# Reading a nanobody interface through its mutations

The target is a haemolysin-type calcium binding-related domain-containing protein from a Pseudomonadota bacterium, possibly just one domain of it.

Target sequence: MSCCIPNKILQLVERNLPLSVGWRSIDQVFFDATVDPAGITVTMTGSDLVISYGTSDQLTIENWTDADYRIEQFHFAWDSSTLTDFQMDGLIAP

The binder is a nanobody, numbered sequentially along its chain, and it starts as: DVQLQASGGGSVQAGGSLRLSCVASQNIFNFFNMGWYRQVPGSQRERVALINSDKTFYAGSVEGRFTISRDNAKNSIYLQMNNLKPEDSAVYYCRAFSNGVYWGQGTQVTVSS

Predicted structure:
């Protein structure tokens, strides 16, 4: 049973990490067609990136300020677009 | 913490050019990115241009007219603004993303018709 995929997210793709690290991290997120990239809100809480993508839909990416924990691609079925971590940084609210 | 000092604003007529500068208090070599944002009174601050070691990004309204650049030796980024239009009038803010998000003081750009 895959109980860990957040609402309105179709897929989380794990980064190909060396097994010696003992953990896996996500490098891609695929949002379903209900999520308009123009409608998301991006903020920082401490070192964590917080994406609000619906009324009660929120994705928290812990340790966003550490390059090893960043998610590199956010795909949106809404318009078939992709936001990179570079573009996501630009959306962080003042 | 990172301090950012923006300068180079001023008044020009439409079609003119300005060059903005932003100096960081620390070595920018390892920053995730830096960029320029702008704000008119009563509106949200909007993204104008971003730069990191590999890539640039421009808002569609300025693409082809504005050029962002980076000089690691001077810990600075620049925004060359050509063919300025009255709608480019705003307070321009420098931003850096290092161990967090840091903002400079704004510099006013005013473009007269």

The site on the target takes in helical residues (A67, F86, Q87, D89, G90, L91), strand residues (M44, T84) and loop residues (W64, T65, D66, R70, I92, P94).

Every structure and effect here comes from comparing computed models, and none is measured. Each mutant alters the running best nanobody and replaces it only if it does better.

## F32Y

F32, in CDR1, rests against target T65, A67 and R70. Does F32Y improve binding, or is it a liability?

Result: It is predicted to be a severe liability. The model cannot place the nanobody reliably. Tyrosine adds only a hydroxyl, so the ring may lack room for a polar tip.

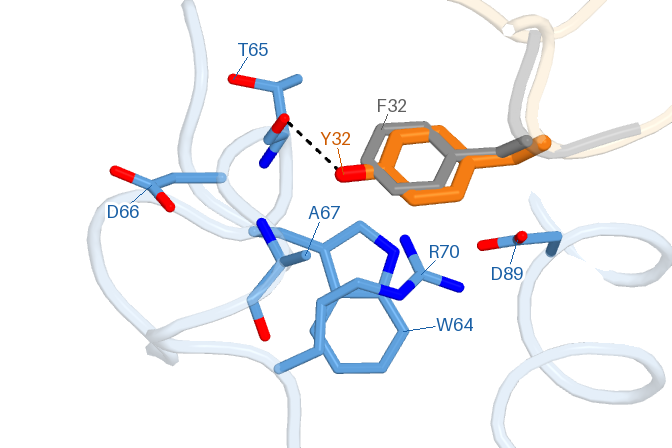
F32Y beside target T65, A67 and R70, with the old side chain gray, the new one orange and target residues blue. In every panel, a dashed line is a polar contact in that particular model; some don't hold up in repeat predictions, and the text doesn't count them.

## N52G

N52, in CDR2, lies against target F86. Does N52G improve complementarity at the interface?

Result: Yes, predicted binding improves, and this becomes the running best. G52 only grazes F86. Removing a polar amide beside that greasy ring may help, or glycine may let the loop settle.

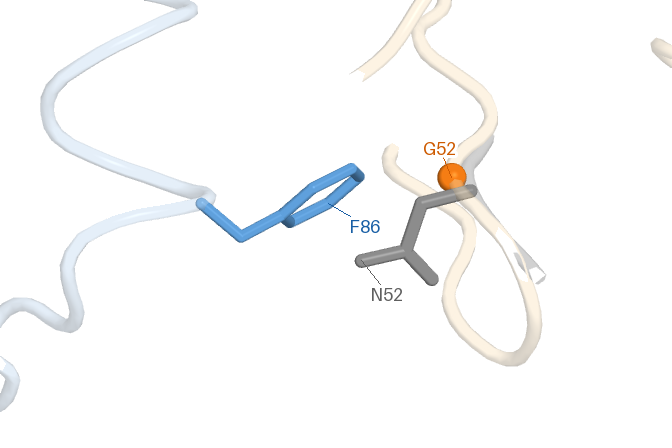
N52G beside target F86.

## L50I and R95Y

L50, in CDR2, contacts target F86 and G90, while R95, in CDR3, hydrogen-bonds to the backbone of target D89. Does the L50I, R95Y mutant hold on as well as before?

Result: No, it is predicted to hold far less well, with no dependable placement. Isoleucine branches closer to the backbone, and tyrosine lacks arginine's flexible, charged tip. Either could be responsible.

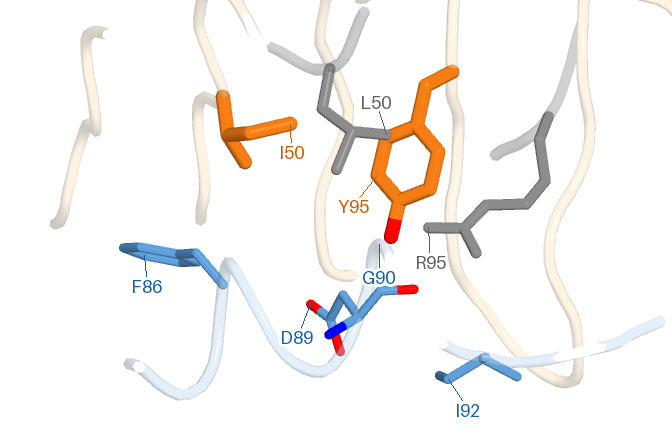
L50I and R95Y near target F86, D89 and G90.

## K55Q

K55, in CDR2, leans on target F86. Suppose K55Q were present. Would the nanobody become a poorer binder?

Result: No, a better one by prediction, and K55Q is carried forward. Q55 keeps the F86 contact and hydrogen-bonds to target T84, while binder R47 gains a bond to the backbone of target G90. An amide that both donates and accepts hydrogen bonds plausibly suits the threonine.

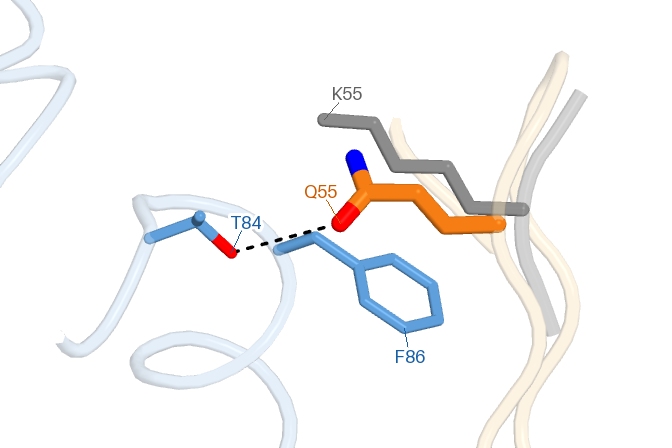
K55Q beside target T84 and F86.

## N33D and T56I

N33, in CDR1, contacts target F86 and D89 and hydrogen-bonds to D89. T56, in CDR2, only brushes F86. What verdict would you give N33D with T56I?

Result: Favourable; predicted binding goes up, and both join the running best. D33 keeps both contacts but trades the hydrogen bond for a negative charge near D89, and I56 still only brushes F86. Binder Y37 and L50 lose their links to target G90. These contacts do not explain the gain, and neither mutation can take sole credit.

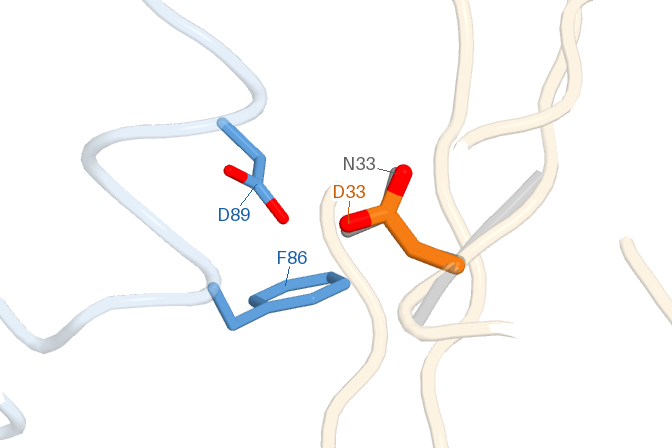
N33D beside target F86 and D89.

## R95K and S98D

R95 bonds to the backbone of target D89, and S98, also in CDR3, skims target T65. Do R95K and S98D improve binding, or are they a liability?

Result: Together they are a major predicted liability, leaving the docking uncertain. Lysine keeps the charge but may not match arginine's reach, while D98 adds acid near an acidic site.

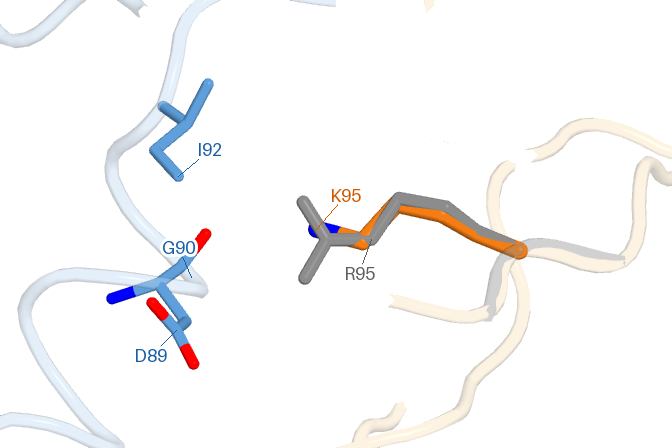
R95K overlaid on the earlier pose, near target D89, G90 and I92.

## Q55K and F57H

Q55 bonds to target T84 and lies against T84 and F86. F57, in CDR2, also meets F86. Do Q55K and F57H improve complementarity?

Result: No, predicted binding worsens sharply, and no trustworthy complex emerges. Earlier designs docked with K55, so suspicion falls on the smaller, more polar histidine, although it is not tested alone.

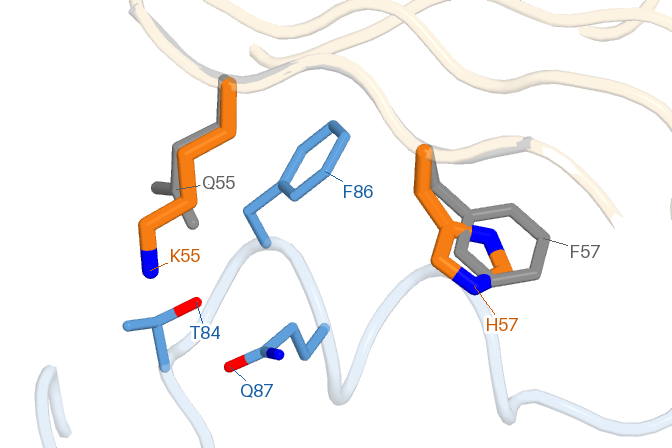
Q55K and F57H overlaid on the earlier pose, near target T84, F86 and Q87.

## F32M and F97V

F32 covers target T65, A67 and R70. F97, in CDR3, reaches target M44, W64, T65, D89 and I92. Does the F32M, F97V mutant hold on as well?

Result: No, its predicted hold is far weaker, and its position is unresolved. Replacing both rings probably leaves too much of this surface unfilled.

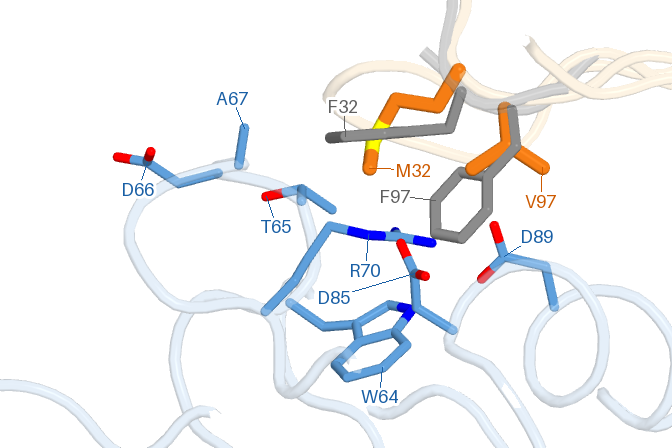
F32M and F97V overlaid on the earlier pose, near target W64, T65, A67, R70 and D89.

## D33K and G100S

D33 sits against target F86 and D89, and G100, in CDR3, grazes target T65. With D33K and G100S, would the nanobody be a poorer binder?

Result: Yes, much poorer in the model, which finds no convincing arrangement. Lysine might be expected to pair with D89, but it may be too long here. Serine could also strain CDR3.

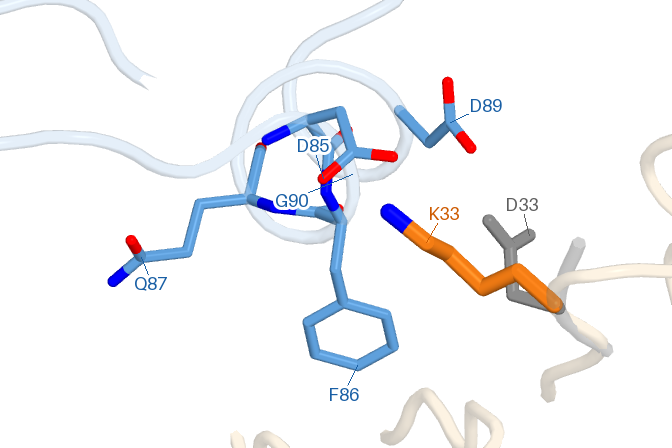
D33K overlaid on the earlier pose, near target F86 and D89.

## I56M and V101T

I56 lightly touches target F86, as V101, in CDR3, does target M44. What verdict would you give I56M with V101T?

Result: Strongly unfavourable; predicted binding falls. Both new residues remain marginal contacts, but binder R95 switches from the backbone of target D89 to that of I92 and A93. Binder Q55 loses its bond to T84, and F97 loses M44. The interface seems to shift, through either mutation or both.

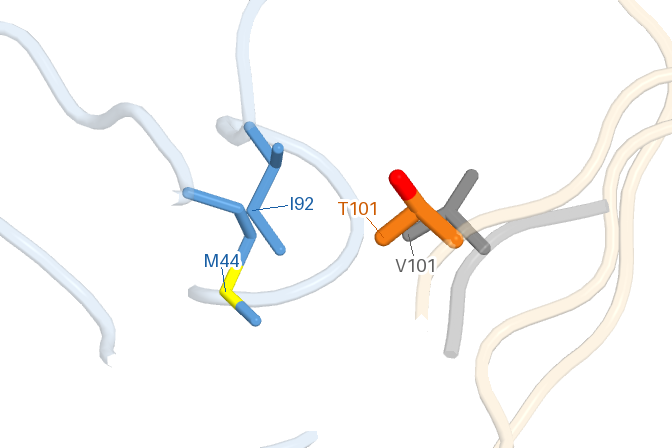
V101T near target M44 and I92.

## D54T

D54, in CDR2, makes no lasting contact with the target. Does D54T improve binding, or is it a liability?

Result: Neither; it is predicted to be about neutral and is not kept. T54 also stays clear of the target, which probably explains the indifference.

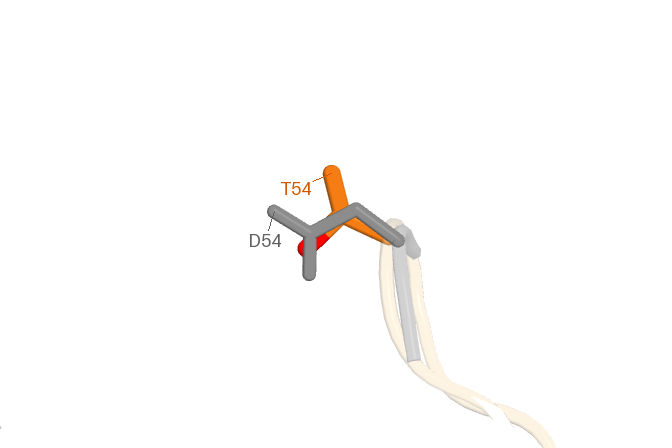
D54T, with no target residue close enough to draw.

## V101Y

V101 just reaches target M44. Does V101Y improve complementarity?

Result: No, predicted binding worsens greatly. Y101 does press against M44, so added contact is no guarantee of a gain. The contacts leave the loss unexplained, though the large ring may disturb CDR3.

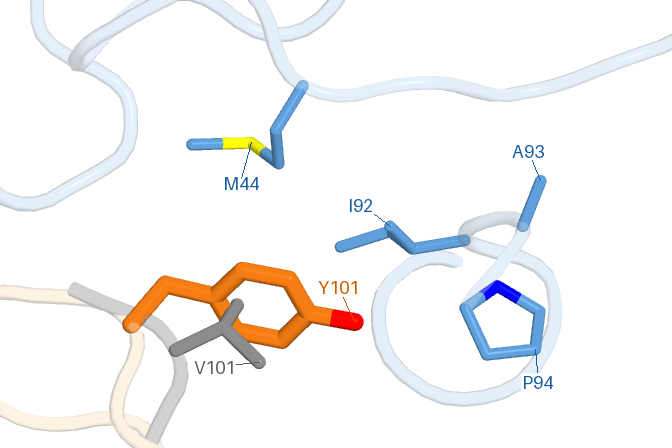
V101Y near target M44, I92, A93 and P94.

## F32L and L50Q

F32 rests on target T65, A67 and R70, and L50 on target F86. Does the F32L, L50Q mutant hold on as well?

Result: No, it is predicted to hold far less well. L32 only skims T65, R70 and D89. Q50 still meets F86 and bonds to its backbone, but binder R45 loses target P94, and R47 loses its bond to G90. The new bond apparently cannot offset these losses.

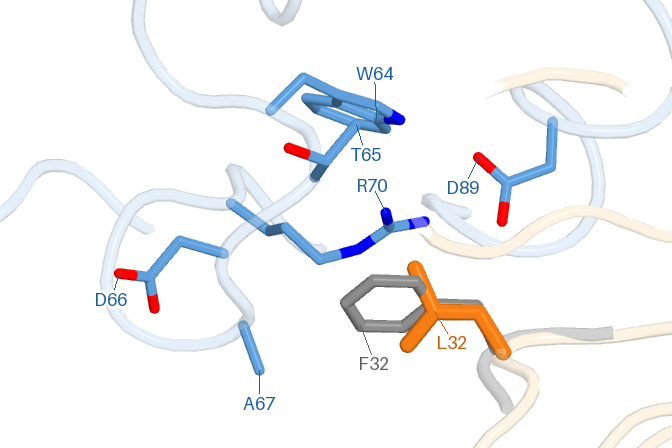
F32L near target T65, A67, R70 and D89.

## D33N and N99R

D33 contacts target F86 and the like-charged D89, while N99, in CDR3, brushes target T65. Would D33N with N99R make a poorer binder?

Result: Yes, poorer by prediction. N33 restores the hydrogen bond to D89, and R99 only brushes T65. The contacts do not account for the drop, which could come from either mutation.

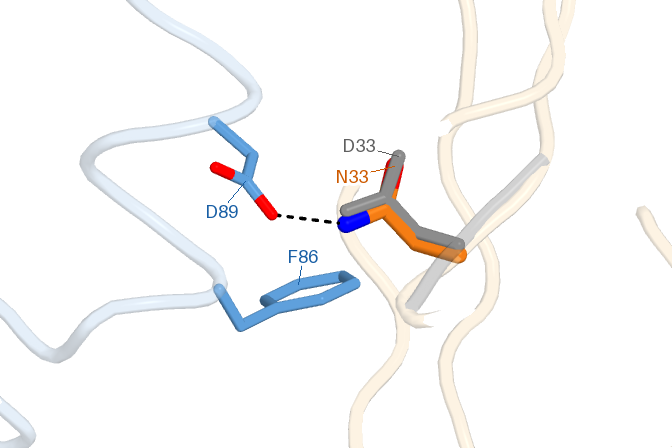
D33N beside target F86 and D89.

## G52P

G52 has only a glancing contact with target F86. What verdict would you give G52P?

Result: Very unfavourable; predicted binding drops and the docking becomes unreliable. With glycine ahead of both asparagine and proline, this position seems to need minimal bulk or a flexible backbone.

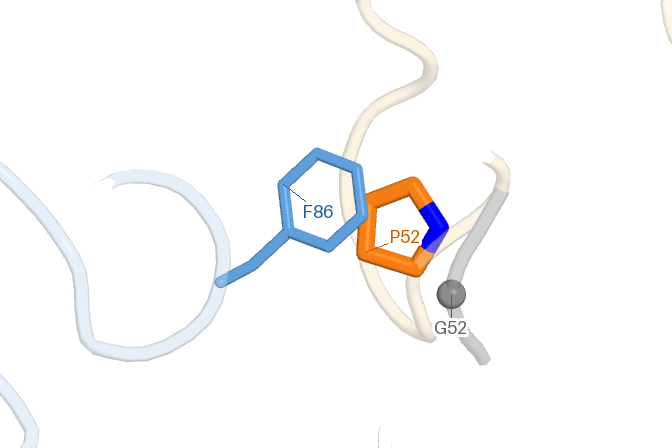
G52P overlaid on the earlier pose, beside target F86.

## L50S

L50 lies against target F86. Does L50S improve binding, or is it a liability?

Result: It is a serious predicted liability, with no well-defined complex. Small, polar serine probably leaves a gap where leucine fits the ring.

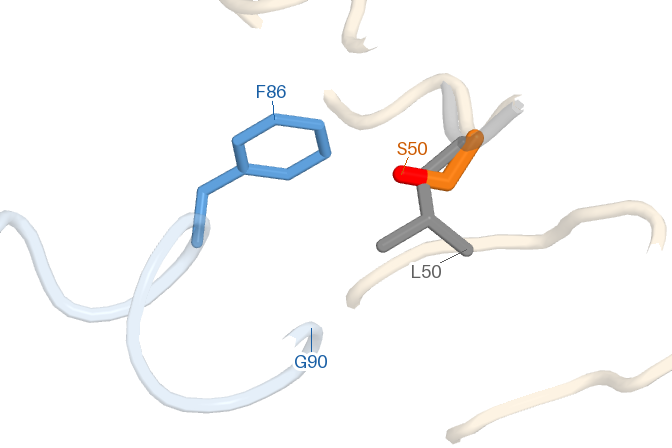
L50S overlaid on the earlier pose, near target F86 and G90.

## Q55G

Q55 bonds to target T84 and contacts both T84 and F86. Does Q55G improve complementarity?

Result: No, predicted binding worsens markedly. G55 loses T84 and scarcely reaches F86. Unlike position 52, this one appears to need a side chain, preferably one that bonds to T84.

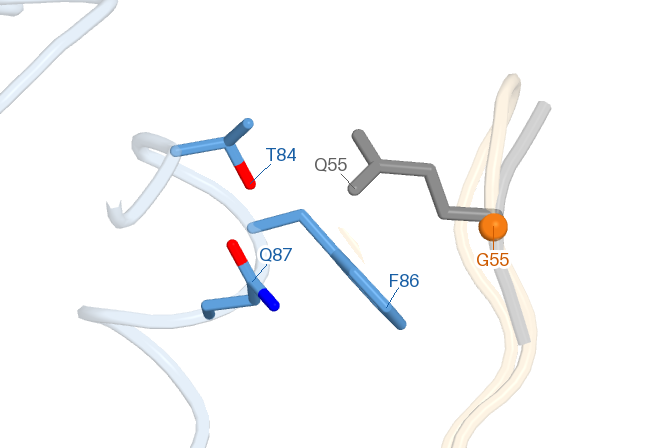
Q55G near target T84, F86 and Q87.

## S98E and G100S

S98 and G100 both skim target T65. Does the S98E, G100S mutant hold on as well?

Result: No, its predicted hold is weaker. Both contacts stay faint, and binder Y37 regains its bond to the backbone of target G90, so contacts do not explain the loss. Since this mutant still docks with S100, D33K looks the likelier cause of that earlier pair's failure.

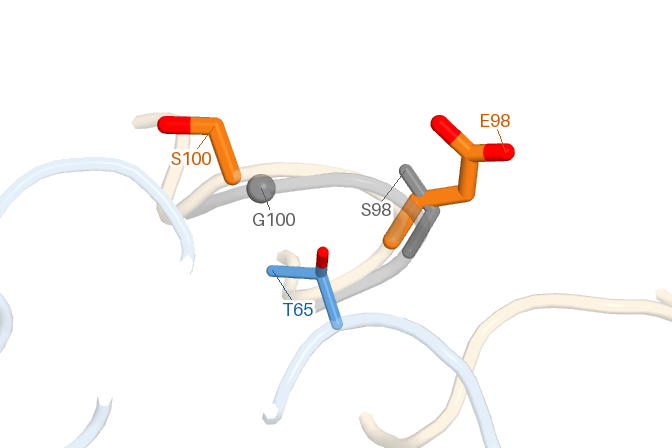
S98E and G100S near target T65.

## The overall best design

The best design carries N33D, N52G, K55Q and T56I. It is predicted to bind far better than the start, with a confidently modelled interface.

Final sequence: DVQLQASGGGSVQAGGSLRLSCVASQNIFNFFDMGWYRQVPGSQRERVALIGSDQIFYAGSVEGRFTISRDNAKNSIYLQMNNLKPEDSAVYYCRAFSNGVYWGQGTQVTVSS

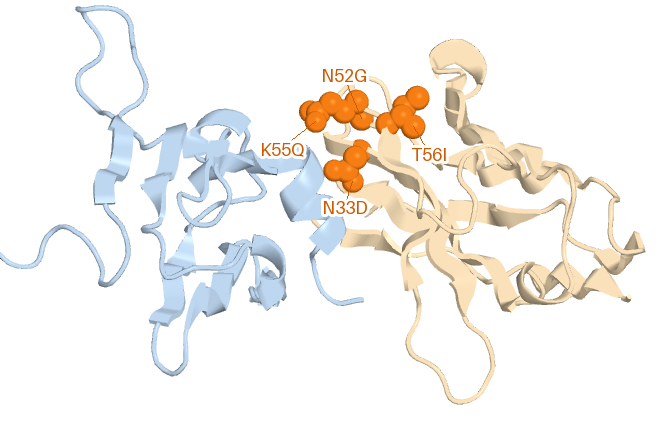
The final complex, target pale blue and binder pale orange, with side chains that differ from the start as orange spheres.

## What this target wants

The predictions favor hydrophobic cover for target F86 from binder L50 and F57, with glycine at 52 and a glutamine at 55 that bonds to target T84. They favor phenylalanine at binder 32, against target T65, A67 and R70, and at 97, across target M44, W64 and I92. Binder R95 and R47 bond to the backbone of target D89 and G90, while framework R45 and W103 rest on target P94. Binder D33 and I56 are supported only as a pair, and the evidence for F57, R95 and F97 also comes from double mutants.

On the binder, the predictions argue against tyrosine at 32 or 101, serine at 50, proline at 52 and glycine at 55. Less certainly, they discourage lysine at 33 and acids at 98. An extra contact or hydrogen bond is not enough on its own, because the rest of the interface has to stay in place.